Binder edits against a Vibrio ABC-type transport auxiliary lipoprotein component

The target is an ABC-type transport auxiliary lipoprotein component domain-containing protein from Vibrio.

Target sequence: MKRVLLGCVFLLAGCAGQSATSHQSYLLPDVNQTNLVTSSAPLLVVEVELAPYLDVNGIVYRTSSTEVVEAKQNTWAMDAGDMVQRQVIAMLRTMQSQYWPVDPNPSLKLADQPKLLIKLDKFNGSVAGNAEVSGEWLLLSQSGEIIKGEGYNHTVALEQDGYAALVTALSQALSLTISDVSKQI

Starting binder sequence: RRRRRRRRLLAEARELLRRFGPDSDEEARAVFVEHFPFRANPESRAERVELYRLFMALFRERARAAQ

This is the structural model for those sequences.
């Protein structure tokens, strides 16, 4: 009888501790640099495409060359694709002056505009403690022909311990990608 | 010094396995990534990688023995 009561107390304490301190949500950090371009520049439709395994709520880890896992208690605060899409547009506005980048919007007549497609094959942490961002980008003409494209692969070490540092390192690796894109469009 | 570090990490890996008792390879990996923080320091990163390898090896040995 008394051992059952002690067991219940231990269960309650365990649940309370886990529930109170375990879950965290993240966004990529704000882009605070001044824009190099204004909305009067020619439009560029920007579209980000995540590999299906990245299109999840938890922050993704690569645990080997062939294995991944989704973090259960460390998640994105919004849809990962939408978050990255917004970040790419903000970065492009600070890094080049050729185009005013915009989201795809079915309510706007954007069919006559060139498109920048950014495909992410990696957007993850690794067991070694690095952020990895890789994939390819394509610049498409308004008629859908490939003008230019390039593969990219960036690895950024964390500057501090923890998931917040991983999120910062992911943003830094993405920034390197967008810097490369900005020099070529 | 390397032997002492390995013994410490092995003990830690055993404790993790006992504490969380993962039932699959994917669950074991999830337990590790959730409960071991990322490390900035190069030596601490190397220890974390070694700990991961020891933990997964112990999990897989337990899983094989249970067949």
């Amino acid at each position: 009888m008394k051992r059952v009561l002690l067991g219940c107390v231990f269960l309650l304490a365990g649940c309370a501790g886990q529930s109170a301190t375990s879950h965290q949500s993240y966004l990529l950090p704000d882009v605070n640099q001044t824009n190099l371009v204004t909305s009067s520049a020619p439009l560029l439709v920007v579209e980000v495409e995540l590999a299906p395994y990245l299109d999840v709520n938890g922050i993704v880890y690569r645990t080997s060359s062939t294995e991944v896992v989704e973090a259960k208690q460390n998640t994105w605060a919004m849809d990962a694709g939408d978050m990255v899409q917004r970040q790419v547009i903000a970065m492009l506005r600070t890094m080049q002056s050729q185009y005013w980048p915009v989201d795809p919007n079915p309510s706007l007549k954007l069919a006559d505009q060139p498109k920048l497609l950014i495909k992410l094959d990696k957007f993850n942490g690794s067991v070694a403690g690095n952020a990895e961002v890789s994939g390819e980008w394509l610049l498409l003409s308004q008629s859908g022909e490939i003008i230019k494209g390039e593969g990219y692969n960036h690895t950024v070490a964390l500057e501090q311990d923890g998931y917040a540092a991983l999120v910062t390192a992911l943003s830094q690796a993405l920034s390197l990608t967008i810097s490369d894109v900005s020099k070529q469009i | 010094r390397r032997r002492r570090r390995r013994r410490r990490l092995l003990a830690e890996a055993r404790e993790l396995l006992r504490r969380f008792g993962p039932d699959s390879d994917e669950e074991a990996r999830a337990v590790f990534v959730e409960h071991f923080p990322f490390r900035a320091n190069p030596e601490s990163r190397a220890e974390r990688v070694e700990l991961y390898r020891l933990f997964m090896a112990l999990f897989r040995e337990r899983a094989r023995a249970a067949q």

All structures and binding outcomes here are computed predictions, and none comes from an assay.

1. Phe38→Pro has a strongly positive predicted binding outlook against the starting binder, our initial baseline. Both residues sit in a binder loop against the target's Tyr61, Leu158, Gly162, Tyr163 and Leu166, with a backbone hydrogen bond to Gly162. What changes is nearby: binder Pro37 now meets target Tyr163, and binder Ala40 meets target Leu158. The smaller, more rigid proline probably lets the loop settle closer. This variant becomes the baseline.

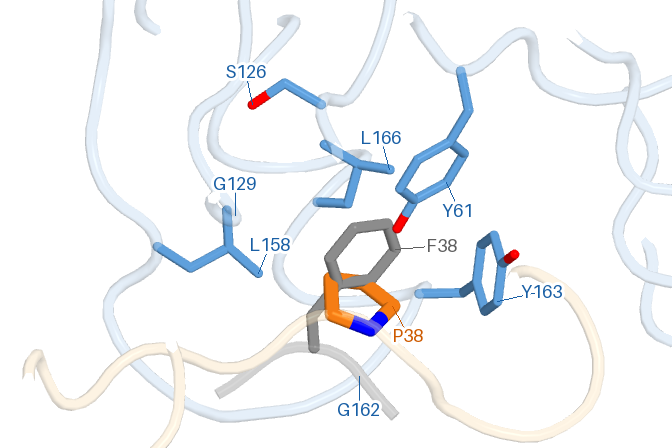
Phe38→Pro beside target Tyr61, Leu158, Gly162, Tyr163 and Leu166, with the old side chain gray, the new one orange and target residues blue. Each close-up shows one of several predicted models, with close polar atoms joined by dashes; a bond that most other predictions lack is treated as absent in the text.

2. For Val33→Ser, the call is that predicted binding is sharply down. Val33, in the binder's second helix, rests against target Tyr61 and Val69 while its backbone hydrogen-bonds to target Tyr163. With serine, the binder cannot be placed reliably. A small polar side chain is probably a poor partner for this hydrophobic patch, and valine stays.

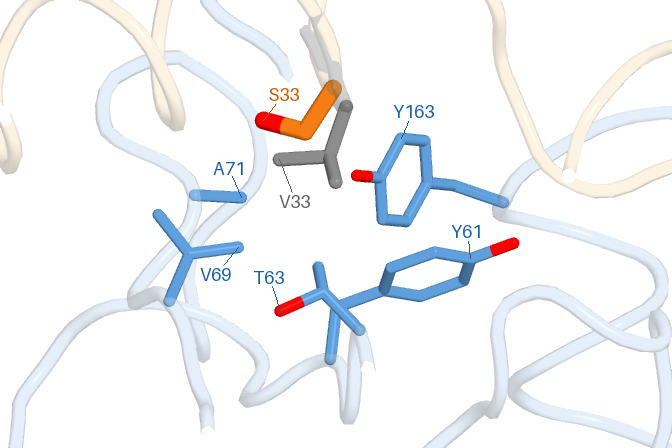
Val33→Ser with target Tyr61, Val69, Ala71 and Tyr163.

3. The Arg48→His variant loses modelled binding strength against the baseline. From the binder's third helix, arginine touches target Tyr61 and hydrogen-bonds to the target backbone at Ser126 and Val127. Histidine only leans on Val127, apparently too short to make those bonds. The edit is dropped.

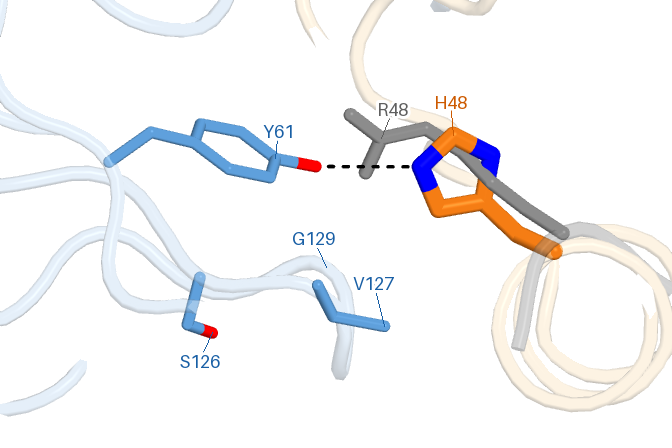
Arg48→His with target Tyr61, Ser126 and Val127.

4. Arg45→Glu, placed in the baseline, shifts predicted binding very unfavorably. This third-helix arginine lies against target Ala128 and Gly129 and bonds to the Ala128 backbone. Glutamate touches Gly129 and bonds to its backbone instead, while binder Arg48 loses its hydrogen bond to target Val127. A negative charge may suit this loop poorly or disturb the neighboring arginine. Arg45 is retained.

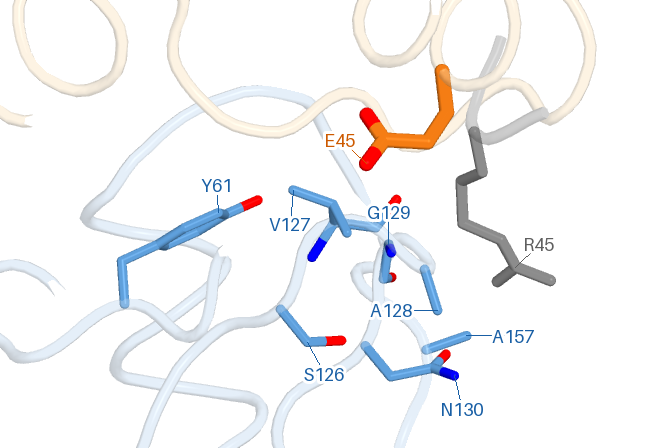
Arg45→Glu with target Val127, Ala128, Gly129 and Asn130.

5. Glu34→Asp is predicted to be highly favorable for binding. Both acids, on the second helix, touch target Ala71 and Gln73 and hydrogen-bond to target Asn74 and the backbone of Lys72 and Gln73. Aspartate also nestles against Lys72, and binder Val33 gains contact with target Ala71, though binder Arg45 leaves target Gly129. Making the same bonds with a shorter side chain plausibly draws the helix in. Asp34 joins Pro38 in the baseline.

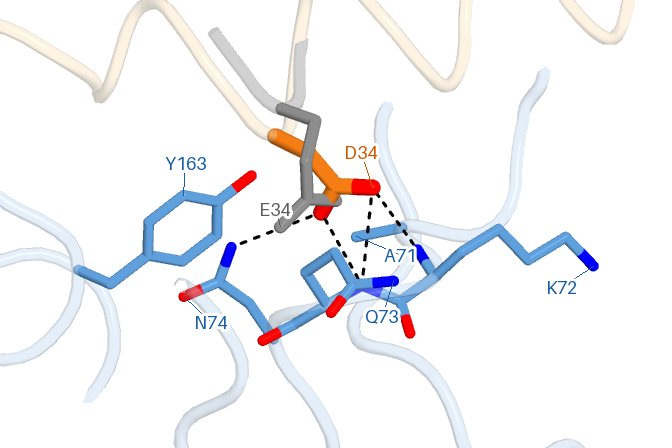
Glu34→Asp with target Ala71, Lys72, Gln73 and Asn74.

6. With Tyr52→Phe in place, the binder roughly matches the baseline in predicted binding. Either ring reaches from the third helix to target Thr63 and Val127, so the hydroxyl seems to add little. The baseline keeps tyrosine.

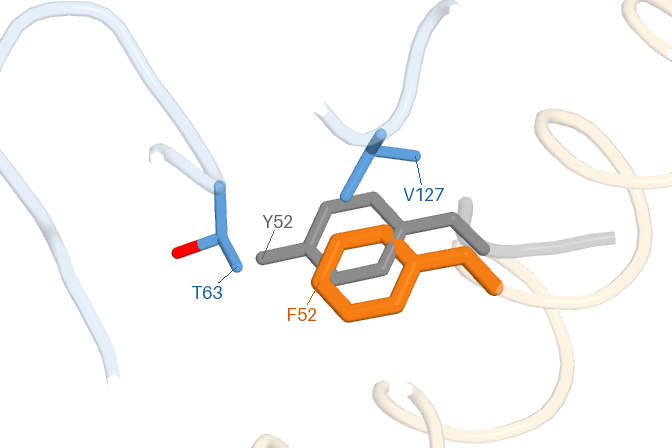
Tyr52→Phe with target Thr63 and Val127.

7. Arg29→Lys/Ala40→Arg/Tyr52→Gln has a strongly negative predicted outlook. Lys29, on the second helix, forms a salt bridge with target Glu67 but gives up arginine's contact with target Thr63 and its bond to the Val68 backbone. Arg40 adds contact and a hydrogen bond with target Glu159, while Gln52 loses target Val127. The binder moves: its Pro38 leaves target Leu158 and Gly162, and its Arg48 trades a bond to target Val127 for one to Tyr61. No single edit can be blamed, and none is kept.

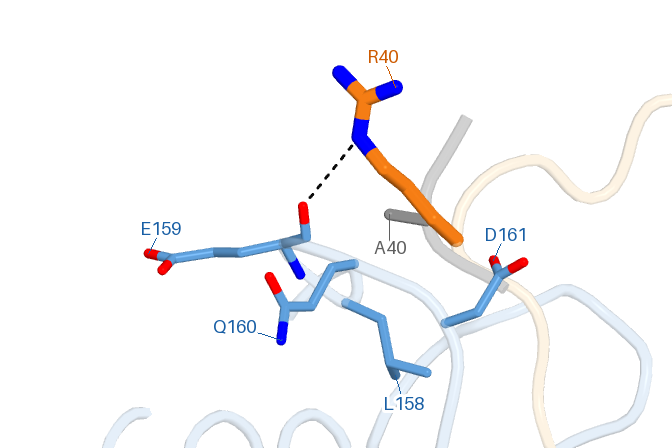
Ala40→Arg with target Leu158, Glu159, Gln160 and Asp161.

8. For Arg45→Gln, predicted binding is about flat. In the current baseline, arginine hydrogen-bonds to target Asn130, whereas glutamine lies against target Ala128 and Gly129. A positive charge therefore looks optional here, even though glutamate fared badly. The baseline is unchanged.

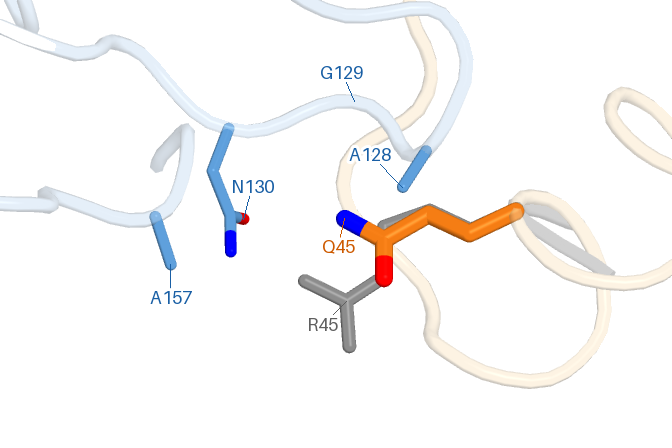
Arg45→Gln with target Ala128, Gly129 and Asn130.

9. The Arg45→Lys/Arg48→His/Tyr52→Phe variant keeps about the baseline's modelled strength. Lys45 touches target Gly129 in place of the bond to Asn130, His48 again swaps backbone bonds for contact with target Val127, and Phe52 retains tyrosine's contacts. His48 was costly alone in an earlier baseline. The binder sits differently here, but the contacts do not explain why that cost disappears. These edits are not carried forward.

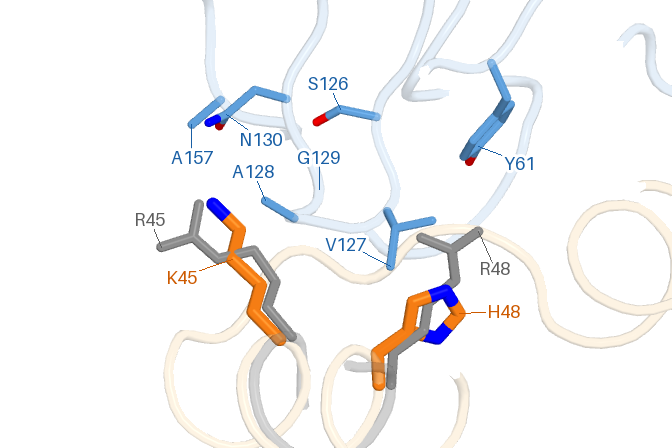
Arg45→Lys/Arg48→His with target Ser126, Val127, Gly129 and Asn130.

10. Arg29→Phe shifts predicted binding steeply downward. Arginine runs along target Thr63 and Val69 and hydrogen-bonds to the backbone of Val68. Phenylalanine keeps Val69, loses Thr63 and lands against target Glu67. The ring can neither donate the hydrogen bond nor complement that acid, which likely explains the drop. Arg29 stays.

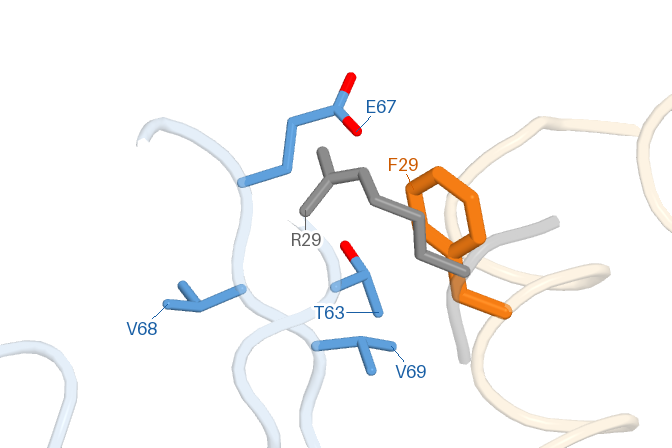
Arg29→Phe with target Thr63, Glu67, Val68 and Val69.

11. Asp34→Ser is computed to be very unfavorable. Serine only grazes the target's Ala71–Gln73 loop and Tyr163, and aspartate's hydrogen bonds to Lys72, Gln73 and Asn74 are gone. Binder Arg45 picks up contacts at target Ala128 and Gly129 without rescuing the variant. Shortening evidently helps only while the side chain can still make those bonds, so aspartate remains.

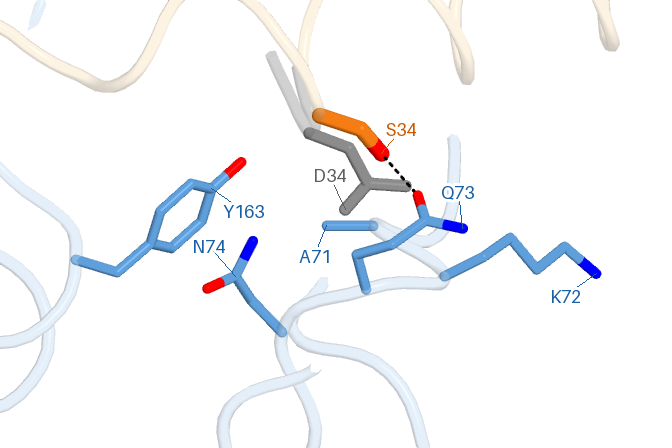
Asp34→Ser with target Ala71, Lys72, Gln73 and Asn74.

12. With Ala40→Val, the binder underperforms the baseline in predicted binding. Valine keeps alanine's contacts with target Leu158 and Gln160 and its backbone bond to Asp161, and it adds Glu159. The binder also shifts, bringing its Pro37 against target Gly162 and its Arg48 against target Val127. These gains do not explain the loss, though a branched side chain may strain the loop's fit. Alanine is kept.

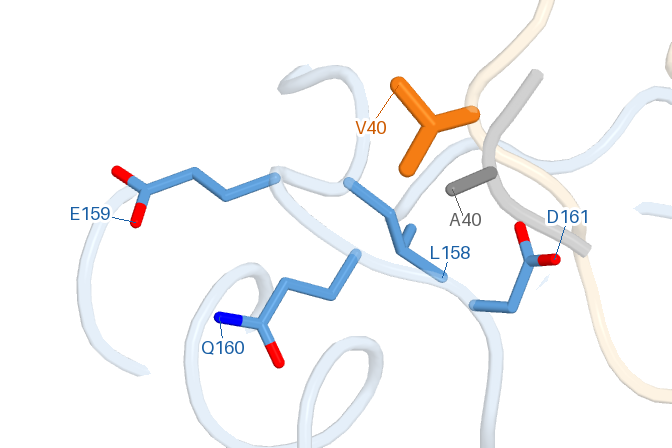
Ala40→Val with target Leu158, Glu159, Gln160 and Asp161.

13. Val33→Phe has a strongly negative predicted outlook. The ring keeps target Tyr61 and Val69, and the backbone bond to Tyr163 survives, but the side chain leaves Ala71 and extends toward Thr63 and Val127. Binder Arg29 loses its bond to target Val68, while binder Arg45 gains one to target Ala128. Taken with the serine result, this suggests a site that needs a nonpolar residue of modest size. Valine stays.

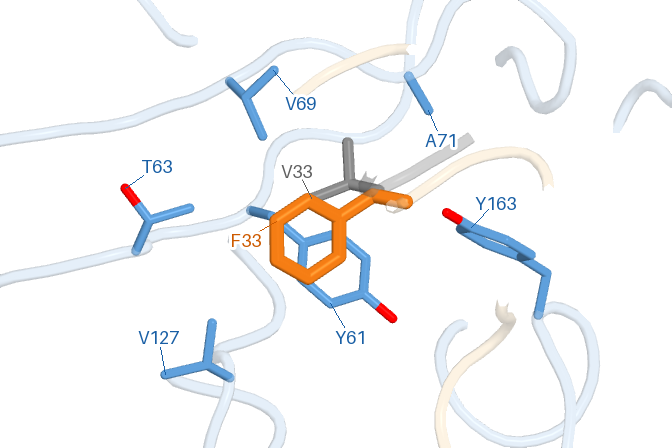
Val33→Phe with target Tyr61, Thr63, Val69, Ala71 and Val127.

14. For Ala30→His/Val33→Glu/Ala40→Glu, predicted binding is far down. In the baseline, second-helix Ala30 only brushes target Val69, Glu70 and Lys72, Val33 fills the hydrophobic patch, and Ala40 lies along the target's Leu158–Asp161 loop. The variant yields no trustworthy binding arrangement. An acid in the patch and another near target Glu159 and Asp161 are both plausible causes, but the edits cannot be separated. All are discarded.

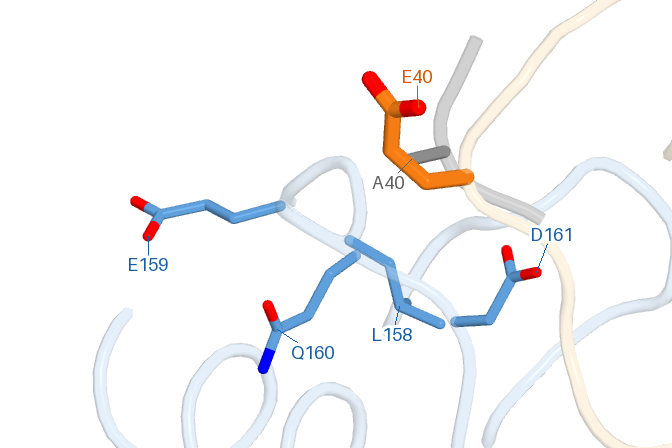
Ala40→Glu with target Leu158, Glu159, Gln160 and Asp161.

15. The Arg39→Gly/Ala40→Gly/Arg48→Ser variant loses modelled strength against the baseline. Gly39 replaces a salt bridge to target Asp161 with a backbone hydrogen bond, Gly40 hardly engages that loop, and Ser48 loses the bonds to target Ser126 and Val127. As the binder repositions, its Phe32, Pro37 and Pro38 find new contacts, but Pro38 loses target Leu158 and the bond to Gly162, and Arg29 loses its bond to target Val68. A floppier loop may contribute, though no edit is isolated. The baseline stands.

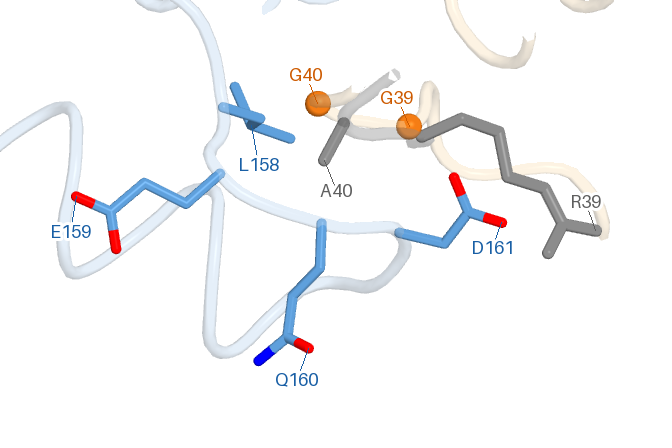
Arg39→Gly/Ala40→Gly with target Leu158, Glu159, Gln160 and Asp161.

16. Glu26→Leu leaves predicted binding about where it was. Glutamate, early in the second helix, only skims target Val69, and leucine makes proper contact with it. That contact may be too peripheral to matter, and the edit is not adopted.

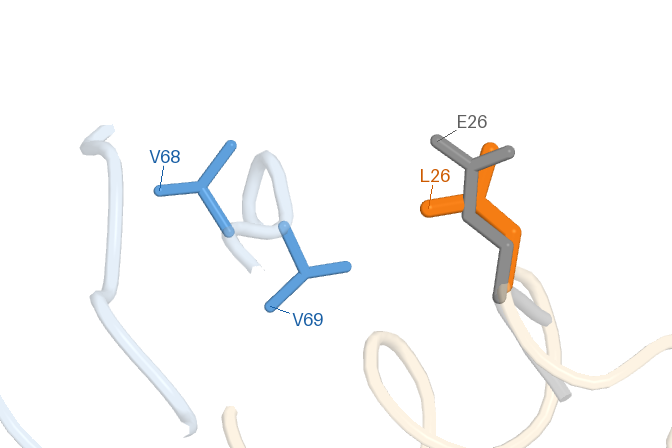
Glu26→Leu with target Val68 and Val69.

17. Arg1→Gly/Arg45→Lys/Gln67→Ala is predicted to be favorable. The binder's terminal positions, 1 and 67, make no lasting target contact before or after. Lys45 keeps the hydrogen bond to target Asn130 and adds contact with Gly129, and the binder's placement changes. Lysine is the visible interface change, but it is never tested alone, so the gain belongs to the set. All three edits enter the baseline.

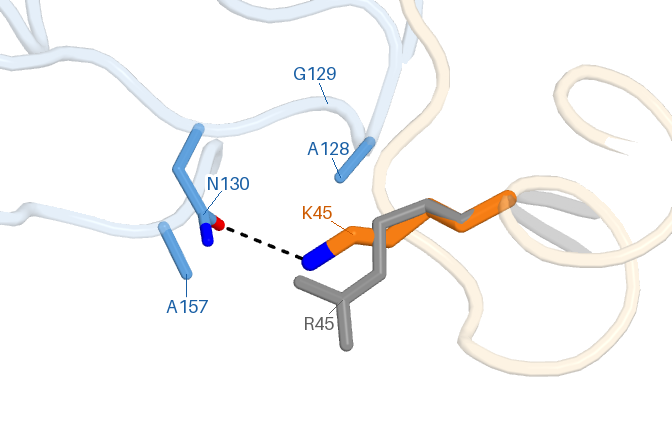
Arg45→Lys with target Ala128, Gly129 and Asn130.

18. With Arg29→Phe in this updated baseline, the binder falls far short in predicted binding. As in variant 10, the ring sits against target Glu67 and Val69, losing Thr63 and the bond to the Val68 backbone. The repeat supports a real role for arginine in the model, and it is retained.

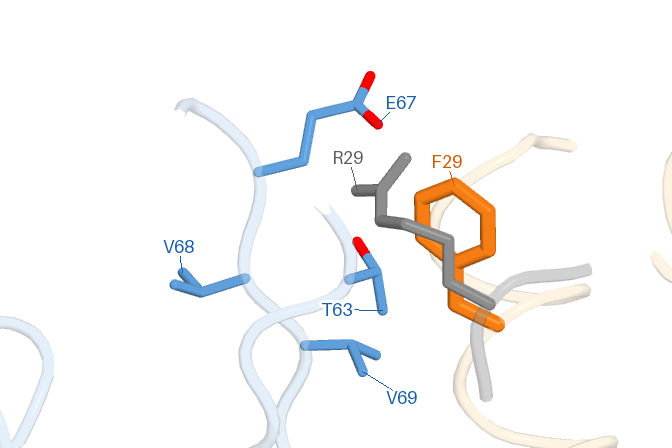
Arg29→Phe with target Thr63, Glu67, Val68 and Val69.

The best design overall is variant 17, carrying Arg1→Gly/Glu34→Asp/Phe38→Pro/Arg45→Lys/Gln67→Ala. Its interface is modelled with confidence, and it is predicted to bind far better than the start.

Final binder sequence: GRRRRRRRLLAEARELLRRFGPDSDEEARAVFVDHFPPRANPESKAERVELYRLFMALFRERARAAA

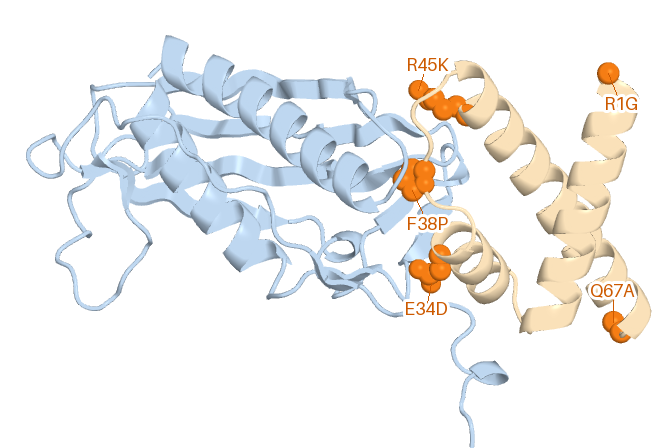
The final complex, with the target pale blue, the binder pale orange and side chains that differ from the start shown as orange spheres.

For this target, the predictions favor a close fit by compact residues. On the binder's second helix, that means valine at 33 against target Tyr61, Val69 and Ala71, and aspartate at 34 bonding to the target's Lys72–Asn74 stretch. They also favor arginine at 29, which reaches the target's Val68 backbone. In the binder loop, they favor proline at 38 against target Leu158, Gly162, Tyr163 and Leu166, and alanine at 40, with its backbone bonded to target Asp161.

The binder's third helix looks more forgiving. Lysine, arginine or glutamine suits position 45 near target Gly129 and Asn130, and either tyrosine or phenylalanine suits 52 against target Thr63 and Val127. Arginine is the safer choice at 48, where it bonds to the target's Val127 backbone.

The predictions argue against serine or phenylalanine at binder position 33, serine at 34, phenylalanine at 29, valine at 40 and glutamate at 45. Extra contacts alone are a poor guide, since several variants gain them and still lose predicted binding.